# Designing a minibinder for the ferredoxin-thioredoxin reductase catalytic chain

The target is the chloroplastic ferredoxin-thioredoxin reductase catalytic chain from Viridiplantae.

Target sequence: MMSMASTTASPFCPSPMPRGRKCTVRVQAGAAGADASDKSLEIMRKFSEQYARRSNTFFCSEKSVTAVVIKGLADHKDQLGAPLCPCRHYDDKAAEVAQGFWNCPCVPMRERKECHCMLFLTPDNDFAGQDQAITLEEIKDATSKI

Starting binder: QKMTFEDFIKMFRQFAELGDEEFREEFEEFLEEFREMFEEFADDEDDEEMLKSMFMVLMEHMMTDYMRRR

This is the structural model for those sequences.
Amino acid sequence: MMSMASTTASPFCPSPMPRGRKCTVRVQAGAAGADASDKSLEIMRKFSEQYARRSNTFFCSEKSVTAVVIKGLADHKDQLGAPLCPCRHYDDKAAEVAQGFWNCPCVPMRERKECHCMLFLTPDNDFAGQDQAITLEEIKDATSKI
Amino acid sequence: QKMTFEDFIKMFRQFAELGDEEFREEFEEFLEEFREMFEEFADDEDDEEMLKSMFMVLMEHMMTDYMRRR
């Protein structure tokens, strides 16, 4: 049970730079064979658009990243009751939801605009696009592909 | 529920009156967008509570950015 590795506001993370400079993100699969409900997708989509505007951040230049992350948030909402960050491994997701540190927008994002999912990117980030909007159809198209 | 969403928003409107006109306009735009979202999706208690929590996070962010700009 090592990994309540809550990275609380640490100024240094070991190995901060990802290998392979591409805009990529890993999302943990939700429950096998279950898709997030349309209600949860719309909630997370609209919330993400609002938060991007209010935090002055942009979605990734590769919209499929944005789509996958929003889908992951919606999956977690349906499965756990909260939008736990989909891009991290957790030993006990229910415990993390109760603690709240990694519920989107997570503490690193709220405090330092550090989004580990590449969902909310500051304008100076190499992977930031110019969009703060994404449609439900775009999400479904990007997440229904192989 | 002891406090309605409208009662909850009223407290934050009072707080926004302390800001400048640009902040108040931004705040009212945010409130209208979030009200629409709340009215559309707060069908059950779990979703209502999550939406209020999301509102609090957005509010904190807007307030922090405003204070930093001053």
């Amino acid at each position: 049970m090592m990994s309540m590795a809550s990275t609380t506001a640490s100024p240094f993370c070991p190995s901060p730079m990802p290998r392979g400079r591409k805009c990529t993100v890993r999302v943990q699969a939700g429950a096998a064979g279950a898709d997030a409900s349309d209600k949860s997708l719309e909630i997370m989509r609209k919330f993400s658009e609002q938060y991007a505007r209010r935090s002055n951040t942009f979605f990734c230049s590769e919209k499929s990243v944005t789509a996958v992350v929003i889908k992951g948030l919606a999956d977690h909402k349906d499965q756990l009751g909260a939008p736990l960050c989909p891009c991290r491994h957790y030993d006990d997701k229910a415990a993390e939801v109760a603690q709240g540190f990694w519920n989107c927008p997570c503490v690193p994002m709220r405090e330092r605009k550090e989004c580990h999912c590449m969902l909310f990117l500051t304008p100076d980030n190499d992977f930031a696009g110019q969009d703060q909007a994404i449609t439900l159809e775009e999400i479904k198209d990007a997440t229904s592909k192989i | 529920q002891k406090m309605t969403f409208e009662d909850f928003i009223k407290m934050f409107r009072q707080f926004a009156e302390l800001g400048d006109e640009e902040f108040r306009e931004e705040f009212e735009e945010f409130l209208e967008e979030f009200r629409e979202m709340f009215e559309e999706f707060a069908d059950d208690e779990d979703d209502e509570e999550m939406l209020k929590s999301m509102f609090m996070v957005l509010m904190e962010h807007m307030m922090t950015d405003y204070m930093r700009r001053r």

Every structure and outcome here is a computed prediction, and none is a lab measurement.

## 1. Binder position 29

Predicted binding after p.Glu29Val is on par with that of the starting design, which remains the incumbent. Glu29, in helix 2, only grazes the target's Arg54, and valine makes no stable contact. The binder's Glu26 picks up a salt bridge to that arginine, which may offset any loss.

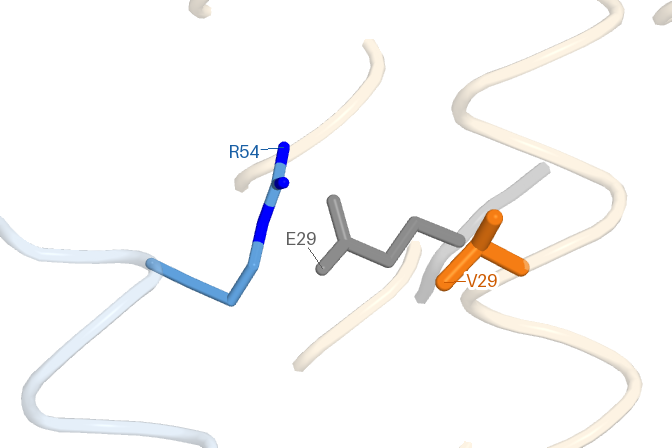
The p.Glu29Val change near target Arg54, with the old side chain gray, the new one orange and target residues blue. Throughout, dashed lines are the polar contacts of just the one model drawn; the discussion ignores those that don't recur across predictions.

## 2. Binder positions 29, 34 and 44

Modelled binding with p.Glu29Val/p.Phe34Tyr/p.Asp44Lys worsens sharply. Originally, helix 2's Glu29 and Phe34 and the loop's Asp44 just brush target Arg54, Gln50 and Lys39, respectively. The variant cannot be placed reliably. Since Val29 alone is tolerated, suspicion falls on the added hydroxyl at 34 or on Lys44 repelling target Lys39.

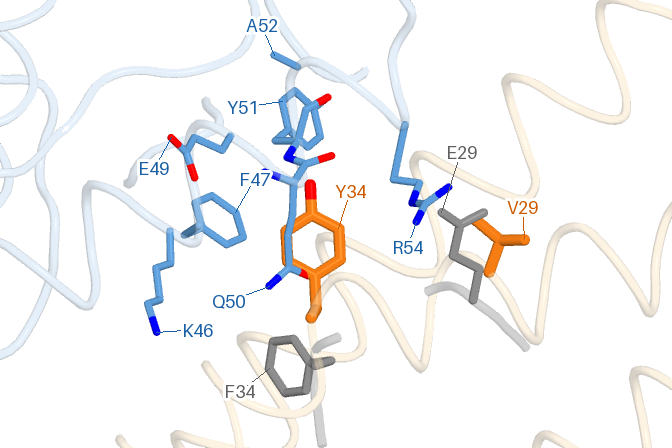
The p.Phe34Tyr/p.Glu29Val changes laid onto the earlier design's pose, near target Phe47, Gln50 and Arg54.

## 3. Binder position 58

The change p.Leu58Thr is expected to strengthen the complex, and this variant becomes the incumbent. In helix 3, leucine rests against target Phe47, Tyr51 and Arg54, while threonine keeps only the latter two. A smaller, more polar side chain may suit this partly polar spot. Binder Glu26 also gains a salt bridge to target Arg54, and binder Met50 reaches target Met44.

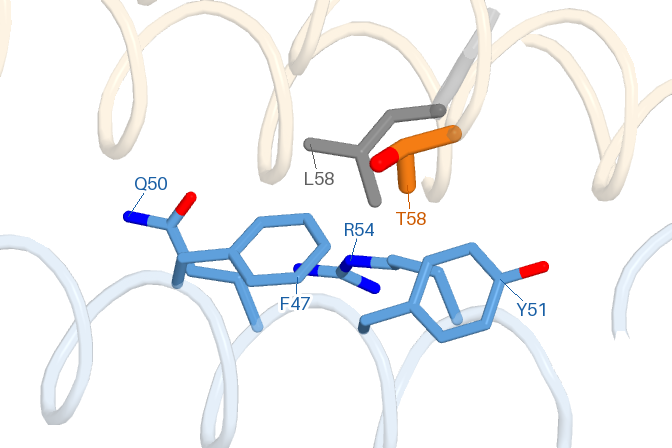
The p.Leu58Thr change beside target Phe47, Gln50, Tyr51 and Arg54.

## 4. Binder positions 40, 41 and 47

There is reason to expect that p.Glu40Ile/p.Phe41Tyr/p.Asp47Ser makes binding much weaker. In helix 2, Ile40 loses glutamate's salt bridge to target Lys46, while Tyr41 keeps phenylalanine's contacts. In helix 3, Ser47 offers only hydrogen bonds where aspartate forms salt bridges to target Lys39 and Lys77. Losing two acids opposite lysines is a plausible cause, though no change is isolated.

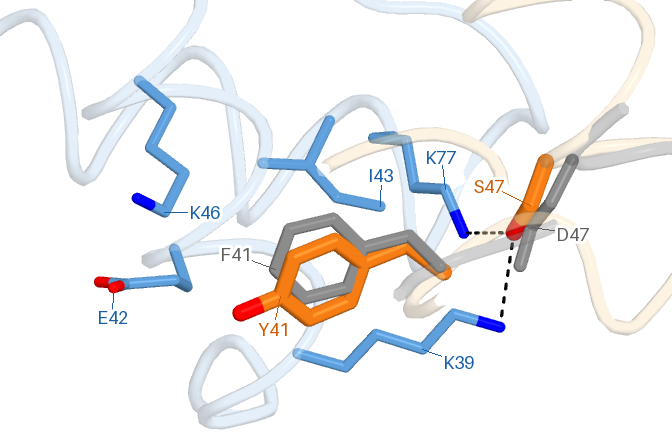
The p.Phe41Tyr/p.Asp47Ser changes near target Lys39, Ile43, Lys46 and Lys77.

## 5. Binder positions 46, 50 and 61

Predicted binding after p.Asp46Asn/p.Met50Val/p.His61Gln is better than the incumbent's, so all three helix 3 changes carry forward. Asn46 settles against target Gly81, where aspartate has no lasting contact. Val50 gives up most of methionine's packing on target Ile43, Met44, Lys77 and Pro83. Gln61 preserves histidine's hydrogen bond to target Tyr51 but leaves Arg110 and Lys113. Binder Asp44 also pairs with target Lys39. The credit cannot be divided among the changes.

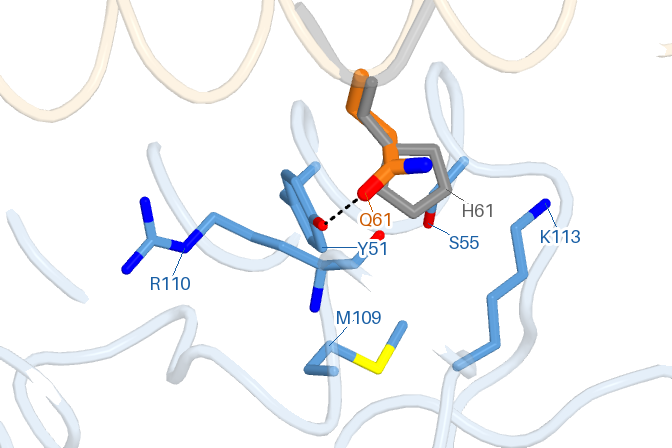
The p.His61Gln change near target Tyr51, Ser55, Arg110 and Lys113.

## 6. Binder position 57

Computed binding with p.Val57Ile holds, and the incumbent keeps valine. Both side chains lie against target Pro105 and Arg110 from helix 3, so the extra carbon seems to fit without adding anything useful.

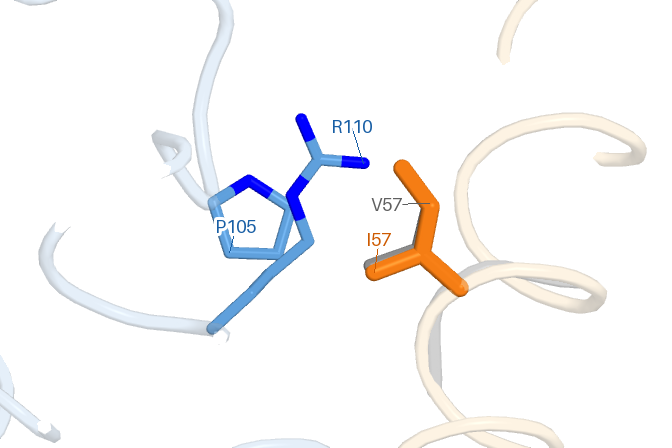
The p.Val57Ile change beside target Pro105 and Arg110.

## 7. Binder positions 47, 50 and 57

The combination p.Asp47Tyr/p.Val50Asp/p.Val57Met is expected to weaken the complex severely. No reliable pose emerges, so the new helix 3 contacts are unknown. Tyr47 cannot replace the salt bridges to target Lys39 and Lys77, Asp50 brings charge near target Gly81 and Pro83, and Met57 is longer than the valine against target Pro105. Any of these could contribute.

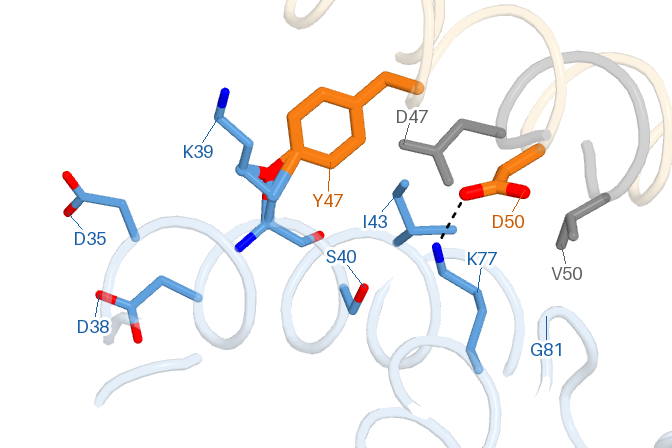
The p.Asp47Tyr/p.Val50Asp changes near target Asp38, Lys39, Ile43, Lys77 and Gly81.

## 8. Binder positions 26, 44 and 47

There is reason to expect that p.Glu26Gln/p.Asp44Asn/p.Asp47Ser makes binding weaker. Gln26 in helix 2 loses the salt bridge to target Arg54, and Asn44 in the loop loses the one to Lys39. Ser47 trades two salt bridges for a hydrogen bond to target Lys77. Neutral polar groups appear to be poor substitutes for acids against this basic surface.

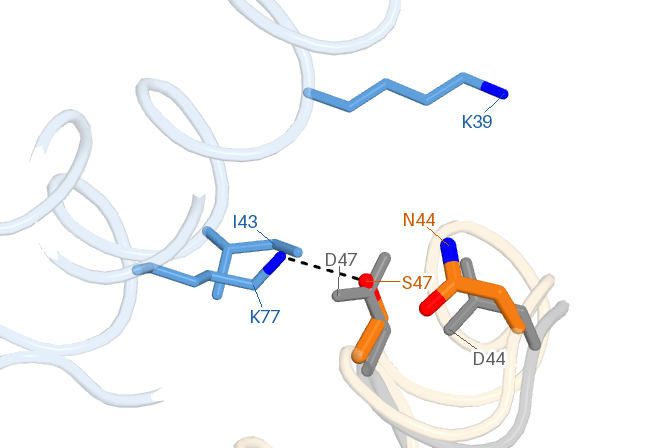
The p.Asp47Ser/p.Asp44Asn changes near target Lys39, Ile43 and Lys77.

## 9. Binder position 47

Predicted binding after p.Asp47Trp is worse than the incumbent's. Tryptophan spreads across target Lys39, Ser40, Ile43, Met44 and Lys77 but forms neither of aspartate's salt bridges, and those from binder Glu40 and Asp44 disappear too. Charge seems to matter more than bulk here, consistent with the serine and tyrosine variants.

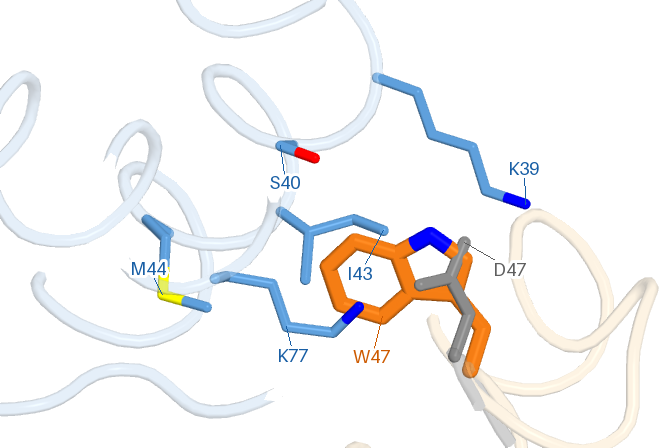
The p.Asp47Trp change among target Lys39, Ser40, Ile43, Met44 and Lys77.

## 10. Binder position 5

Modelled binding with p.Phe5Leu improves, making this the new incumbent. Neither residue holds a contact with the target from helix 1, yet binder Phe41 now reaches target Lys46, and binder Met54 reaches target Ile43. The effect is presumably indirect, perhaps through repacking of the binder's helices.

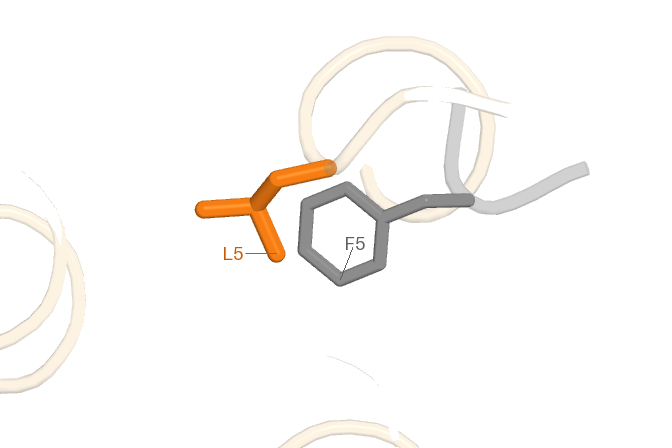
The p.Phe5Leu change with the old binder laid onto the new pose, and no target residue near enough to draw.

## 11. Binder position 48

The change p.Glu48Arg is expected to weaken the complex. This helix 3 position has no regular target partner before or after, but both contacts gained with Leu5 vanish. Reversing a charge near a basic surface may be unfavorable, though direct contacts don't explain the result.

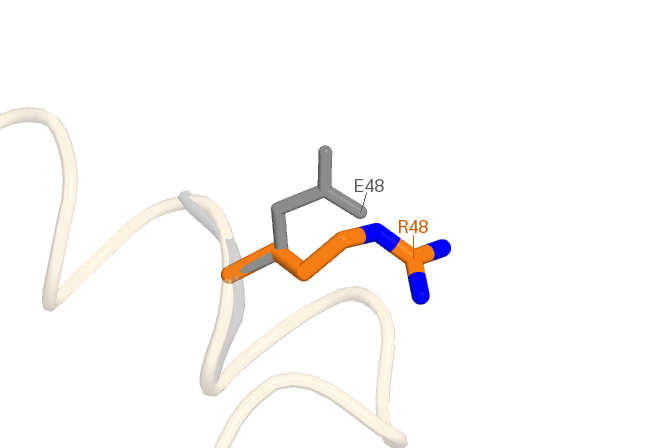
The p.Glu48Arg change, with no target residue near enough to draw.

## 12. Binder positions 20, 41 and 54

There is reason to expect that p.Asp20Ser/p.Phe41Tyr/p.Met54Gly makes binding weaker. Loop position 20 stays off the interface, and Tyr41 retains phenylalanine's contacts. Met54 in helix 3 covers target Ile43, Met44 and Phe47, whereas glycine hardly reaches Phe47. Uncovering that hydrophobic patch with a poor helix former is a likely, but unisolated, cause.

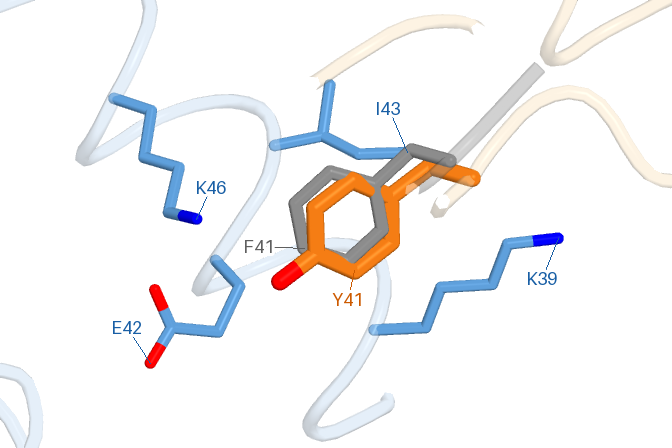
The p.Phe41Tyr change beside target Lys39, Glu42, Ile43 and Lys46.

## 13. Binder positions 19, 41 and 57

Predicted binding after p.Gly19Phe/p.Phe41Tyr/p.Val57Ile is far worse than the incumbent's. Tyr41 adds a hydrogen bond to target Lys46, Ile57 matches valine's contacts, and loop position 19 stays clear of the target. Binder Phe30 and Met54 lose target Gln50 and Ile43, respectively. These shifts hardly explain so large a drop. The loop may need glycine's flexibility.

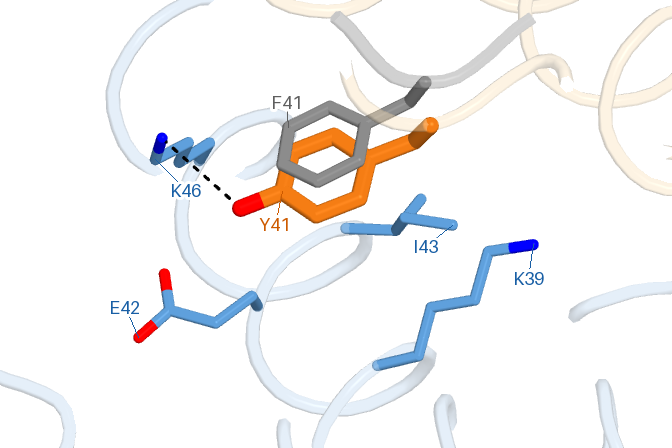
The p.Phe41Tyr change near target Lys39, Glu42, Ile43 and Lys46.

## 14. Binder position 33

Computed binding with p.Glu33Trp worsens. From helix 2, glutamate forms salt bridges with target Arg53 and Arg54, while tryptophan lies against Lys46, Phe47 and Gln50 instead. As at position 47, new packing apparently fails to repay the lost charge pairing.

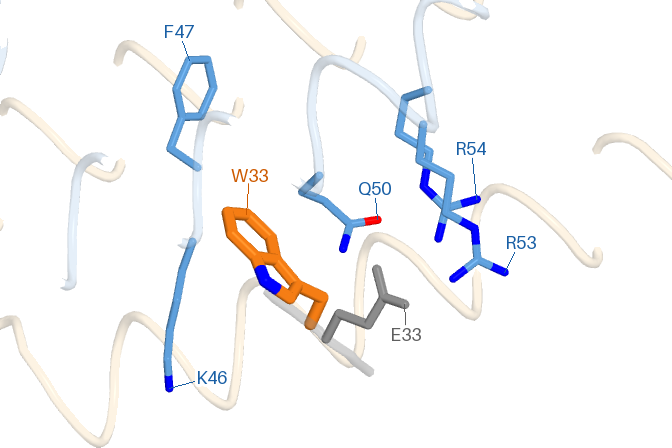
The p.Glu33Trp change among target Lys46, Phe47, Gln50, Arg53 and Arg54.

## 15. Binder positions 15, 41 and 49

The combination p.Phe15Arg/p.Phe41Tyr/p.Glu49Arg is expected to weaken the complex. Position 15 in helix 1 remains off the interface, and Tyr41 swaps packing on target Lys46 for a hydrogen bond. In helix 3, Arg49 hydrogen-bonds to the backbone of target Gly81, which Glu49 does not, while binder Asn46 loses its own bond there. That exchange, or the added positive charge, could be costly.

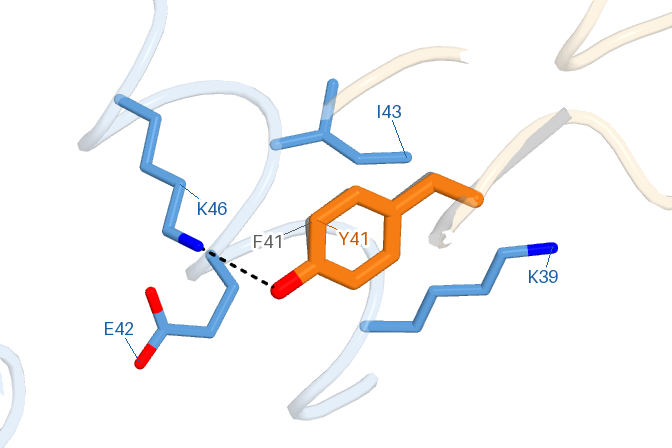
The p.Phe41Tyr change alongside target Lys39, Glu42, Ile43 and Lys46.

## 16. Binder position 26

There is reason to expect that p.Glu26Ile makes binding weaker. Glutamate lies along target Arg54 and pairs with its charge, while isoleucine scarcely reaches it. Binder Phe30, Met54 and Gln61 also shed contacts. Together with the glutamine variant, this suggests that position 26 needs an acid.

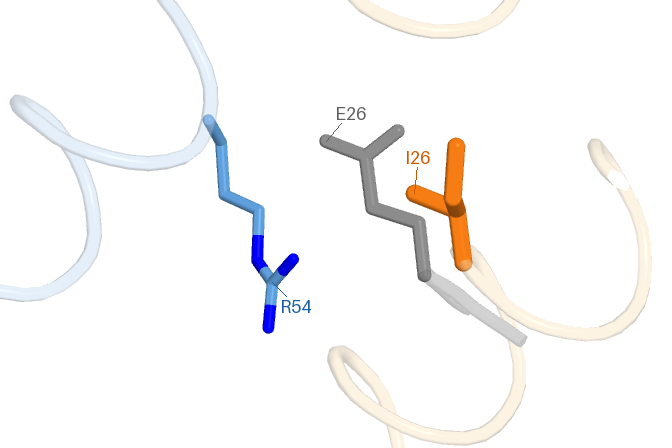
The p.Glu26Ile change beside target Arg54.

## 17. Binder position 49

Predicted binding after p.Glu49Arg alone is worse than the incumbent's. Arginine again takes over the hydrogen bond to target Gly81 from binder Asn46, and binder Met54 loses target Ile43. The new bond seems merely to replace an existing one while adding unwelcome positive charge. This change could therefore account for the loss in variant 15.

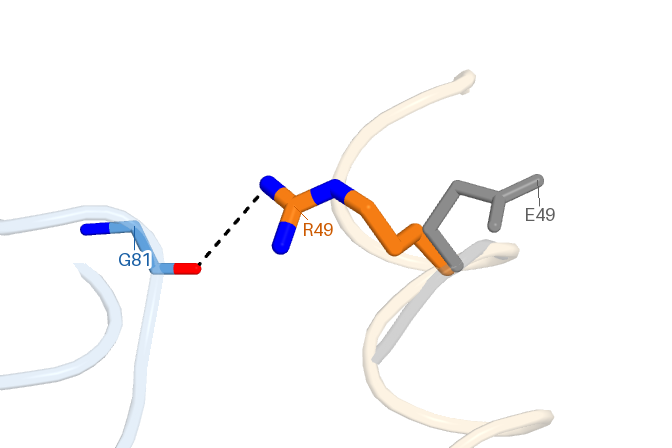
The p.Glu49Arg change beside target Gly81.

## The best design and what the target wants

Variant 10 is the best overall, carrying p.Phe5Leu/p.Asp46Asn/p.Met50Val/p.Leu58Thr/p.His61Gln. It is predicted to bind far better than the start, with a confidently modelled interface.

Final binder: QKMTLEDFIKMFRQFAELGDEEFREEFEEFLEEFREMFEEFADDENDEEVLKSMFMVTMEQMMTDYMRRR

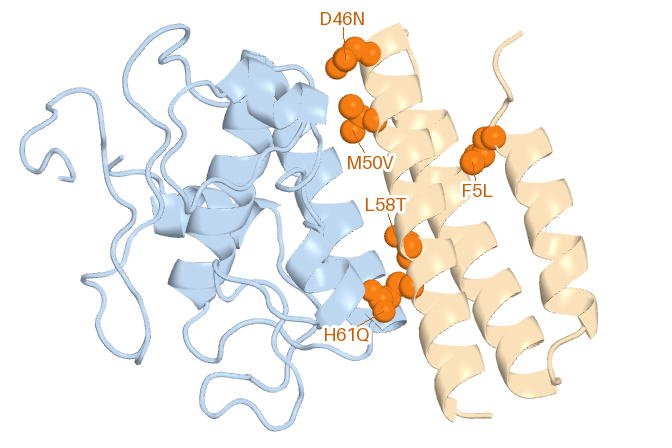
The final complex, with the target pale blue, the binder pale orange and the side chains that differ from the start as orange spheres.

The predictions favor acids facing the target's basic residues. Binder Glu26, Glu29 and Glu33 gather around target Arg54, with Glu33 also reaching Arg53. Binder Asp43, Asp44 and Asp47 meet target Lys39, Asp47 also meets Lys77, and binder Asp65 meets Lys113. Single changes support the acids at 26, 33 and 47 best, while Glu29 looks replaceable in the starting design.

Between these charges, the models favor hydrophobic packing: binder Met54 on target Ile43, Met44 and Phe47, binder Phe41 on the stretch from Lys39 to Lys46, and valine or isoleucine at 57 on target Pro105. Polar Thr58 and Gln61 suit target Tyr51, binder Asn46 meets the target's Gly81 backbone, and Leu5 seems to help indirectly.

The predictions argue against trading the key acids for neutral or bulky residues, and against arginine at 48 or 49. Tyr41, Gly54 and Phe19 also deserve caution, although each appears only alongside other changes.